User: What surface does this minibinder cover on glutathione-specific gamma-glutamylcyclotransferase from Pseudomonadota?
Target: MLEAYPWMKTWTDEQLDRSLAETMRSHPAGQDVWVFAYGSLIWNPTFATVERRVARIRGYHRRFCLRADMGRGSLERPGLFLGLDRGGQCAGVVFRVAGEQAPHELMLLWRREMLTGAYVPRWLKAETDDGPVRAIAMTINRDYSRYVGDWTAAETIEAIATAEGRFGRCSDYLFSTLEHLRELGLRDRMLERVAAGVRRFLAE
Starting binder: DDAEQIKRLLREAERIMERPPRTRETREFEEIAEEILEMLDNDDFDFDEDGDDLFELLELFLEFKEEIFGV

Predicted complex (target, then binder):
């Protein structure tokens, strides 16, 4: 039953609690916590924050690298979702969570992000106009069963251009993501190049 | 067992939904979760007969969570 669907093995409450405790071990109790957002967390934060800043990180980039087989694709023509993969840089947002609220709000974040094991929480340096901050970022788990690590730009473009599922076309997900980033004044040149390739593919 | 684990997964989704925003997309997410619960609570439910339909709904649920509540 579940062995045919390995992504259905979700983390237990014990695994979630341990992961959060391990991440926070080096963080002084009661101190405010910054969280880096690079996808829908930017416009759909579900945890309470007291500040938001535009930020940039180095060493990781936003990438369509998480396979989608039902919503924005199918088994025969899979689509892709976003992850934060090693290499390059990423412009996004950091949210500040008040230290007295952090235990509760970070557990909500963990349940949102860590449930399937697709991400690895890491402390990264995020540059802002008001100086650098240390922020938690949910980076892609390269051992996750749906991680797509070795696709070329052409393969990525073709997948996004041709994949369609119950939520519609994967290309619409890409274009919507870029529009949200543009509205916030954020640039992602690699995703812009992917989008240009997808538009050319669709024009034939 | 698998049914109890799946119900726990759906309760975690409800906890994620405790906070704003409430949108058309979040209502769709809740509707998928309700459909799964109704299937699991049906006295006639049988993993051997109904399992493929259940796992399609679960995959859809997790992918919708990723799109709306991803990173």
């Amino acid at each position: 039953m579940l062995e045919a669907y390995p992504w259905m093995k979700t983390w237990t409450d014990e695994q979630l609690d341990r992961s959060l405790a391990e991440t926070m071990r080096s963080h002084p109790a009661g101190q405010d916590v910054w969280v880096f957002a690079y996808g829908s967390l930017i416009w759909n934060p579900t945890f309470a924050t007291v500040e938001r800043r535009v930020a940039r990180i180095r060493g990781y980039h936003r990438r369509f690298c998480l396979r989608a087989d039902m919503g924005r694709g199918s088994l025969e023509r899979p689509g892709l979702f976003l992850g934060l993969d090693r290499g390059g840089q990423c412009a996004g947002v950091v949210f500040r969570v008040a230290g007295e609220q952090a235990p509760h709000e970070l557990m909500l974040l963990w349940r949102r992000e860590m449930l399937t094991g697709a991400y690895v929480p890491r402390w990264l340096k995020a540059e802002t106009d008001d100086g650098p901050v240390r922020a938690i970022a949910m980076t892609i788990n390269r051992d996750y069963s749906r991680y797509v690590g070795d696709w070329t730009a052409a393969e990525t473009i073709e997948a996004i251009a041709t994949a369609e599922g119950r939520f519609g076309r994967c290309s619409d997900y890409l274009f919507s993501t870029l529009e949200h980033l543009r509205e916030l004044g954020l640039r992602d040149r690699m995703l812009e190049r992917v989008a240009a390739g997808v538009r050319r593919f669709l024009a034939e | 067992d698998d049914a109890e684990q799946i119900k726990r997964l759906l309760r975690e989704a409800e906890r994620i939904m405790e906070r704003p925003p409430r949108t058309r997309e979040t209502r769709e997410f809740e509707e998928i979760a309700e459909e799964i619960l109704e299937m699991l609570d049906n006295d006639d439910f049988d993993f051997d007969e109904d399992g493929d339909d259940l796992f399609e709904l679960l995959e859809l649920f997790l992918e919708f969570k990723e799109e709306i509540f991803g990173v």

Model: It covers the target's N-terminal segment, an arginine-bearing helix and several loops, mainly using its first and third helices and its C-terminal tail. All structures and binding effects here are model predictions, so experiments could show something different.

User: For predicted binding, is the R15A, L60K mutant an upgrade or a downgrade?

Model: A large downgrade, with no reliable placement on the target. Binder L60 rests against the target's M70, R166 and F167, where lysine may be repelled by the arginine. R15A removes a charge near target R111, but its effect can't be separated. The starting binder remains the working design.

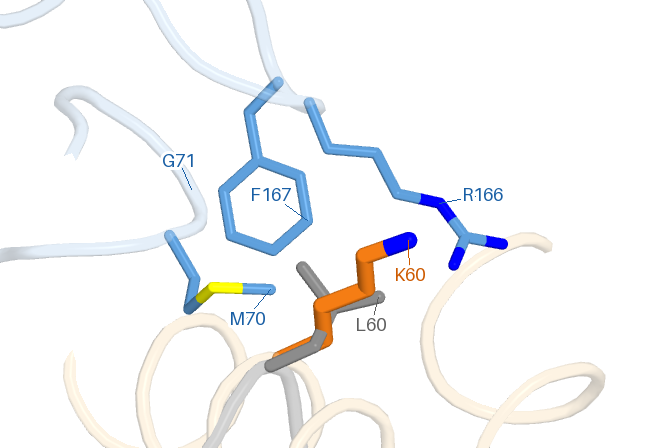
L60K, overlaid on the earlier pose near target M70, R166 and F167, with the old side chain gray, the new orange and target residues blue. In every panel, a dashed line is a polar contact in that particular model; the description keeps to bonds found in a majority of the models.

User: Does R15I, E59A, F64L compromise predicted binding?

Model: No, it improves it, and becomes the working design. I15 replaces a likely repulsion from target R111 with nonpolar contact. A59 gives up a salt bridge to target R146, but escapes the like charge of D69 and nestles among Y5, W7, M8 and M70. L64 keeps the contact with target F167. Relieving repulsion may explain the joint gain.

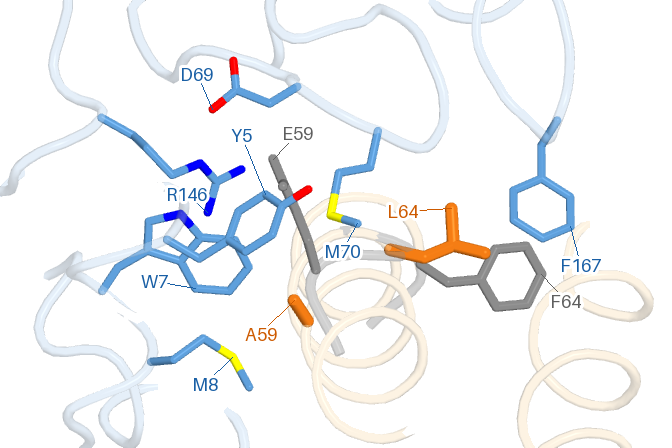
E59A and F64L with target Y5, W7, M8, D69, M70, R146 and F167.

User: Should I prioritize R8D, I16V, K65Y?

Model: No, predicted binding falls. Binder R8 hydrogen-bonds to the target's T10 and W11 and pairs with D13; aspartate loses all this, plausibly being too short and wrongly charged. V16 touches target R111 and R112, while Y65 shifts a hydrogen bond from the backbone of R112 to that of R111.

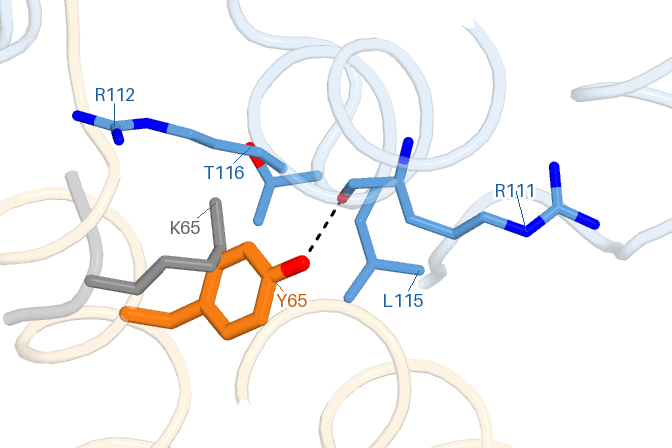
K65Y with target R111, R112, L115 and T116.

User: State whether L9F, L62Y is predicted to be favourable or unfavourable.

Model: Neither; it looks neutral, so the working design stands. F9 loses leucine's contact with target M8, while Y62 keeps M8 and L115 and adds W7. The two may offset each other.

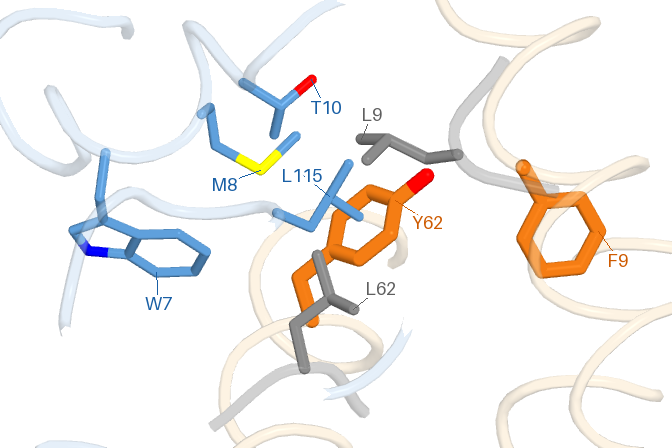
L62Y and L9F with target W7, M8, T10 and L115.

User: Is the computed effect of R22P, A59P on affinity positive, negative or null?

Model: Strongly negative. P22 loses only a glancing contact with target N44, and P59 still meets W7, M8 and M70. Proline lacks the backbone NH a helix needs, so P59 may distort the binder's third helix.

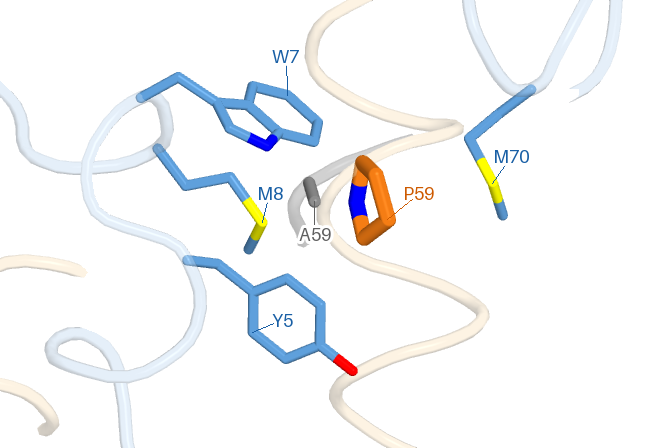
A59P with target Y5, W7, M8 and M70.

User: Could you say whether L9W, E35K is favourable in the model?

Model: It is neutral, and isn't kept. W9 touches target T10 instead of M8, and K35 loses glutamate's salt bridge to target R166. That bridge may be dispensable, or its loss compensated.

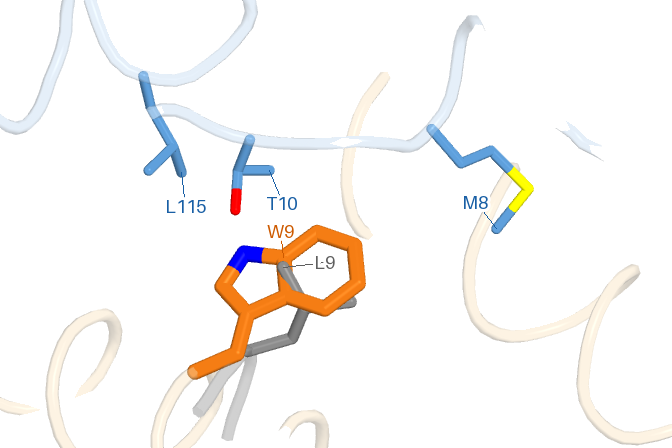
L9W with target M8, T10 and L115.

User: Is Q5R, E12N a predicted upgrade or downgrade?

Model: An upgrade, and the new working design. Binder E12 pairs with target R111 but lies near the acidic D13. Neutral N12 hydrogen-bonds to D13 and still touches R111, which may suit this mixed-charge spot. R5 loses a hydrogen bond to the backbone of target M8 and only grazes K9 and T10, though neither mutation is tested alone.

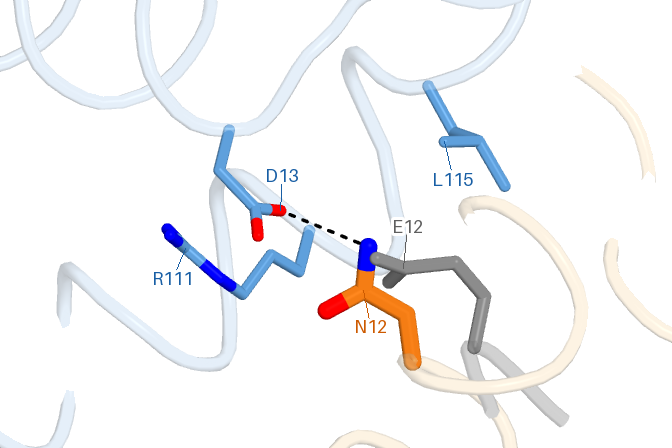
E12N with target D13, R111 and L115.

User: Does E56H, E66Q, F69L compromise modelled binding?

Model: Yes, it does. H56 keeps the contact with target M70. Q66 retains its hydrogen bond to target Y119 but lies less closely against it, and L69 keeps target T46 while losing R112. Reduced packing may outweigh removing E66's charge from beside target E113.

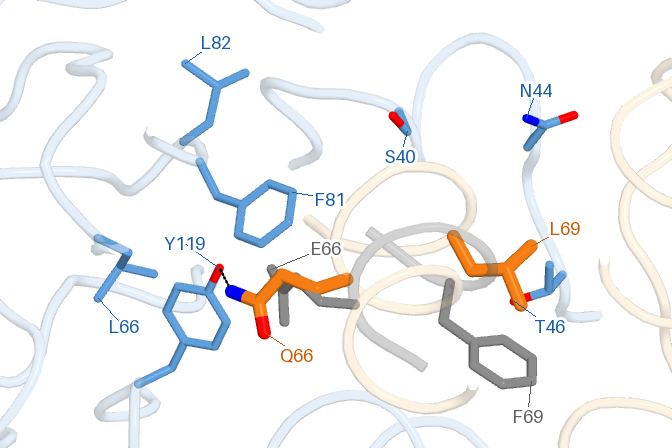
E66Q and F69L with target S40, N44, T46, F81 and Y119.

User: Is L60A, K65R, V71A worth prioritizing?

Model: Yes, predicted binding rises, and it becomes the working design. R65 hydrogen-bonds to the backbones of both target R111 and R112, where lysine reaches only R112. A71 keeps target Y38 and Y119, adds M138, and trades a backbone bond to Y38 for bonds to L41 and E113, perhaps because a smaller residue seats better. A60 retains only target R166. The credit belongs to the set.

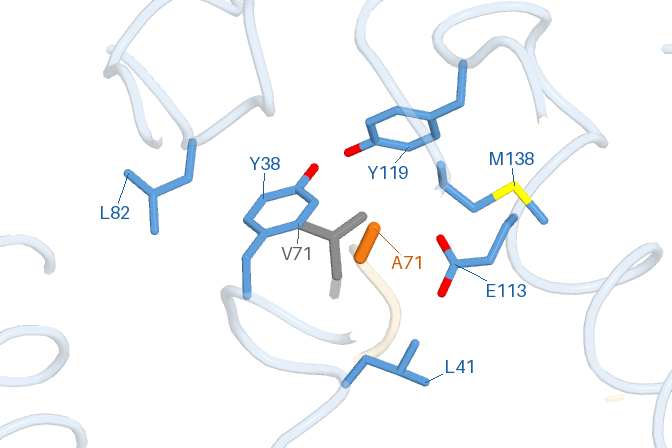
V71A with target Y38, L41, E113, Y119 and M138.

User: Is N12Y, F55Y, G70E expected to be favourable or unfavourable?

Model: Unfavourable. Y12 reaches target D13 and L16 but loses the hydrogen bond to R111's backbone. Y55 keeps target M8 but loses Y5 and W7, perhaps because its hydroxyl fits that nonpolar patch poorly. E70 gains a hydrogen bond to target Y173 and loses one to R112.

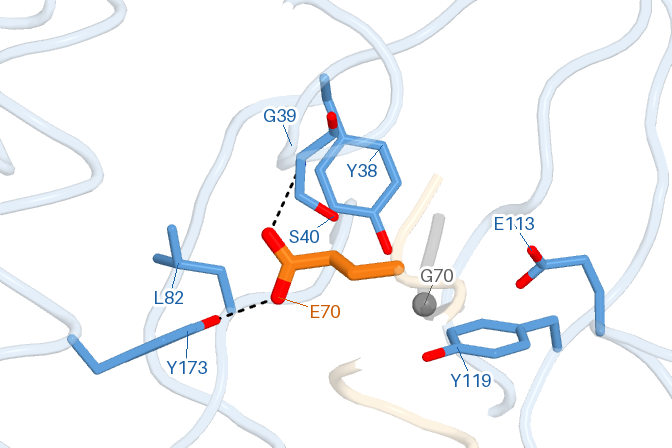
G70E with target G39, S40 and Y173.

User: What sign does the predicted effect of I32Y, F69L have?

Model: Negative, and it is large. Y32 keeps target F167 and adds a hydrogen bond to R166, while L69 keeps R112 but loses T46. Both mutants carrying F69L fare worse, suggesting the ring helps span those two residues, although these contacts don't explain so large a drop.

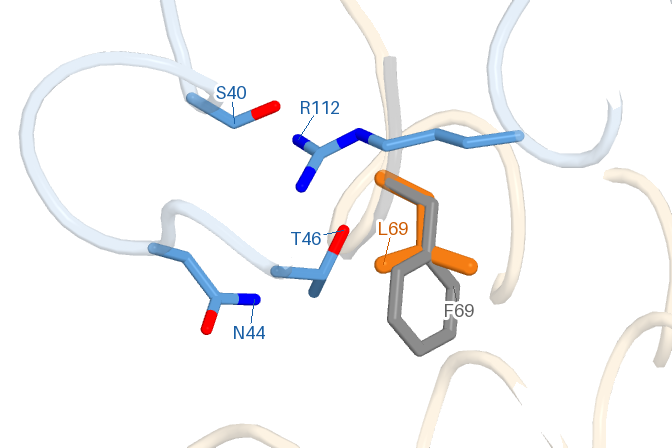
F69L with target S40, N44, T46 and R112.

User: Would E25L, R65Y, G70P be a favourable change?

Model: It is predicted to be neutral, so it isn't adopted. Y65 loses arginine's hydrogen bonds to the target backbone but still lies against R112 and L115. P70 keeps backbone bonds to target S40 and L41, loses R112 and touches Y119. L25 adds contact with target F167, possibly compensating.

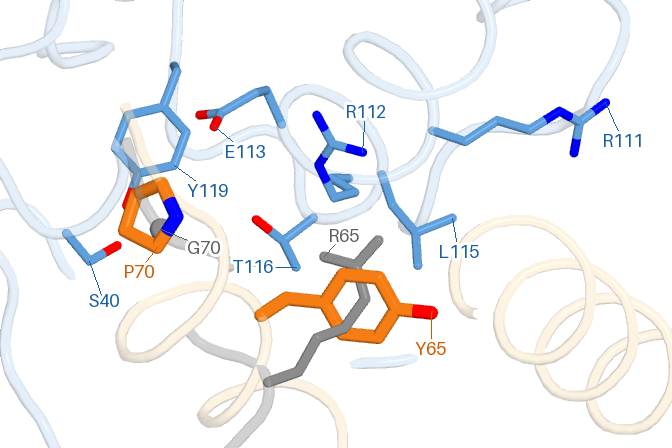
G70P and R65Y with target S40, R111, R112, L115 and Y119.

User: Is R8D, R65Y an upgrade or a downgrade in the model?

Model: A large downgrade. Y65 keeps the bond to target R111's backbone but loses the one to R112's. D8 loses arginine's now faint contacts with target T10, W11 and T12. Since Y65 also appears in a neutral mutant, suspicion falls on D8, perhaps through repulsion from target D13.

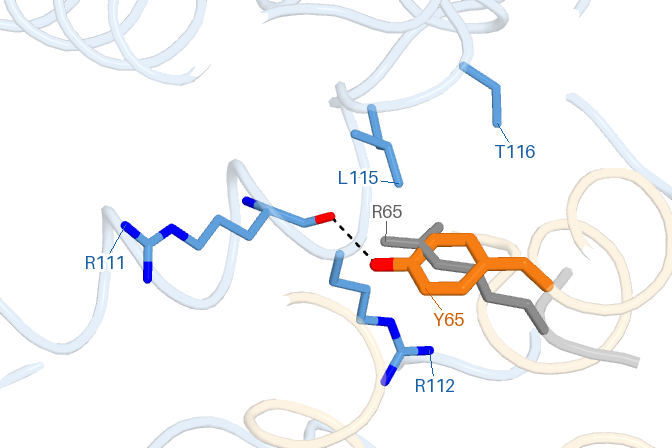
R65Y with target R111, R112, L115 and T116.

User: Does E28F, E67D compromise computed binding?

Model: Yes. F28 loses glutamate's contact with target F167. The shorter D67 keeps the salt bridge to target R72 but touches F81 instead of Y173. Either loss could matter.

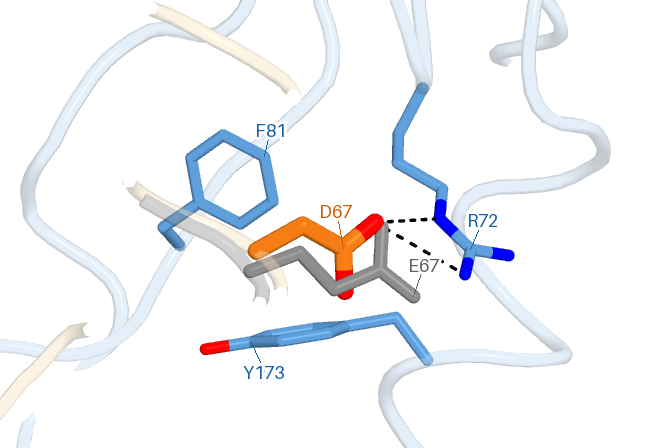
E67D with target R72, F81 and Y173.

User: Should I prioritize L9F, R65Y, G70P?

Model: No, predicted binding falls sharply. F9 only brushes target T10, Y65 loses both hydrogen bonds, and P70 keeps its bond to target S40 but not to L41 or R112. Each mutation also occurs in a neutral mutant, so the combination, or the absence of L25, may be responsible.

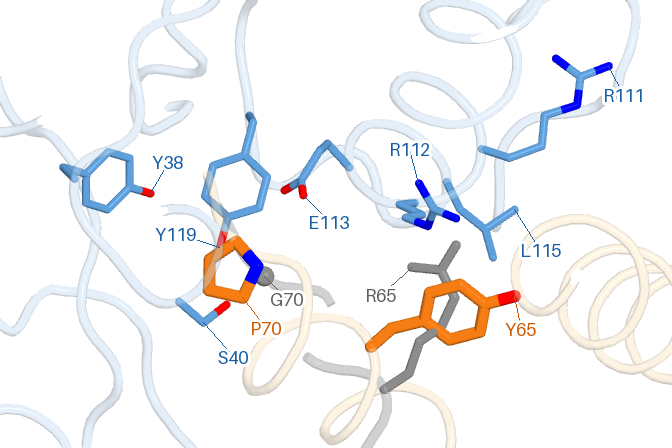
G70P and R65Y with target S40, R111, R112 and L115.

User: State whether R8P, I16M, G70A looks favourable or unfavourable.

Model: Strongly unfavourable, by prediction. M16 keeps target R112 but loses R111, and A70 keeps backbone bonds to target S40 and L41 but loses R112. P8 has little contact and may disrupt the binder's first helix.

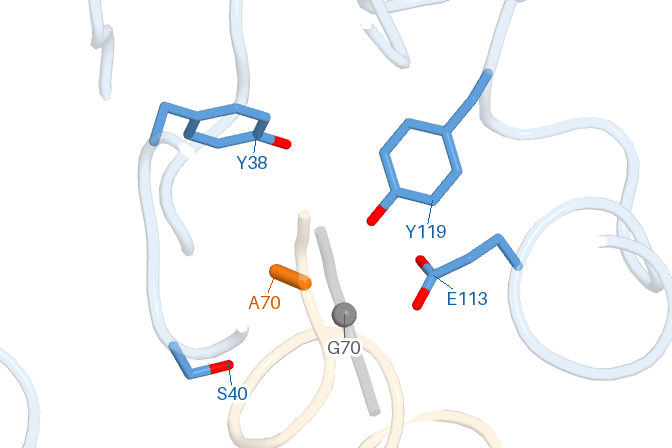
G70A with target Y38, S40, E113 and Y119.

User: Is the predicted effect of L54Q, L57I, L58A positive, negative or null?

Model: Strongly negative. Q54 loses target M1, A58 hardly reaches M8, and I57, like leucine, just skims R166. Removing two leucines probably weakens the nonpolar cover over those methionines, and perhaps the binder's own core.

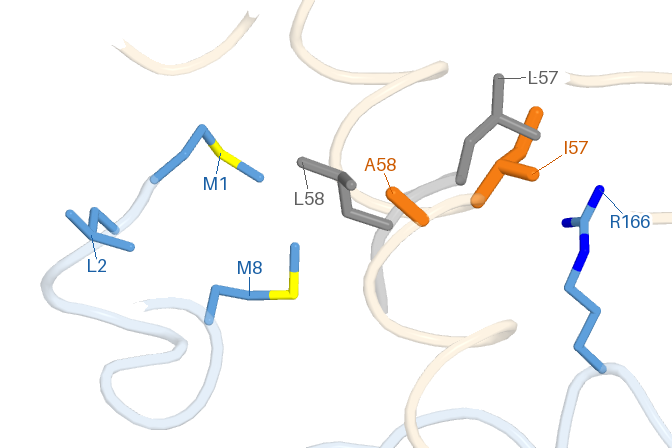
L58A and L57I with target M1, L2, M8 and R166.

User: Which design is best overall?

Model: The one carrying Q5R, E12N, R15I, E59A, L60A, F64L, K65R and V71A. It is predicted to bind far better than the start, with a confidently modelled interface.
Final binder: DDAERIKRLLRNAEIIMERPPRTRETREFEEIAEEILEMLDNDDFDFDEDGDDLFELLAAFLELREEIFGA

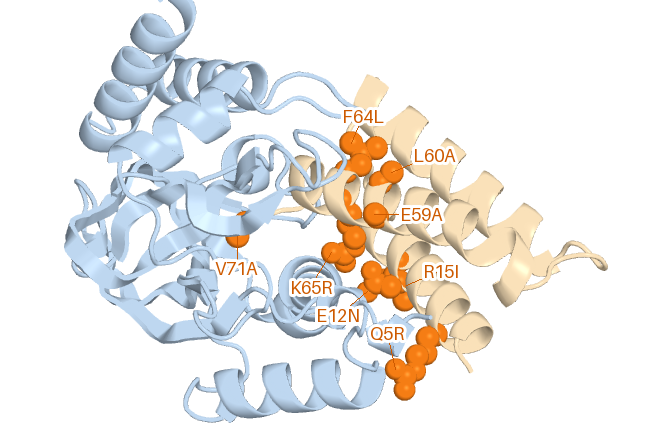
The final complex, with the target pale blue, the binder pale orange and side chains that differ from the start as orange spheres.

User: What does this target want from a binder?

Model: The predictions favor nonpolar binder residues L54, F55, L58 and L62 over the target's N-terminal segment, alanine at 59 and 60, and I32 and L64 against target F167. Near target R111 and R112, they favor uncharged N12, I15 and I16, with R65 bonding to the backbone and an aromatic F69.

Binder E63, never mutated, bonds to the target's D69–G71 backbone and R146. E66 and E67 engage target Y119 and R72, and a small G70–A71 tail makes backbone bonds around target G39–L41.

With the caveat that every mutation is tested alongside others, the predictions argue against prolines within helices, aspartate at binder position 8, lysine at 60, leucine at 69, and replacing the leucines at 54 and 58 with polar or small residues.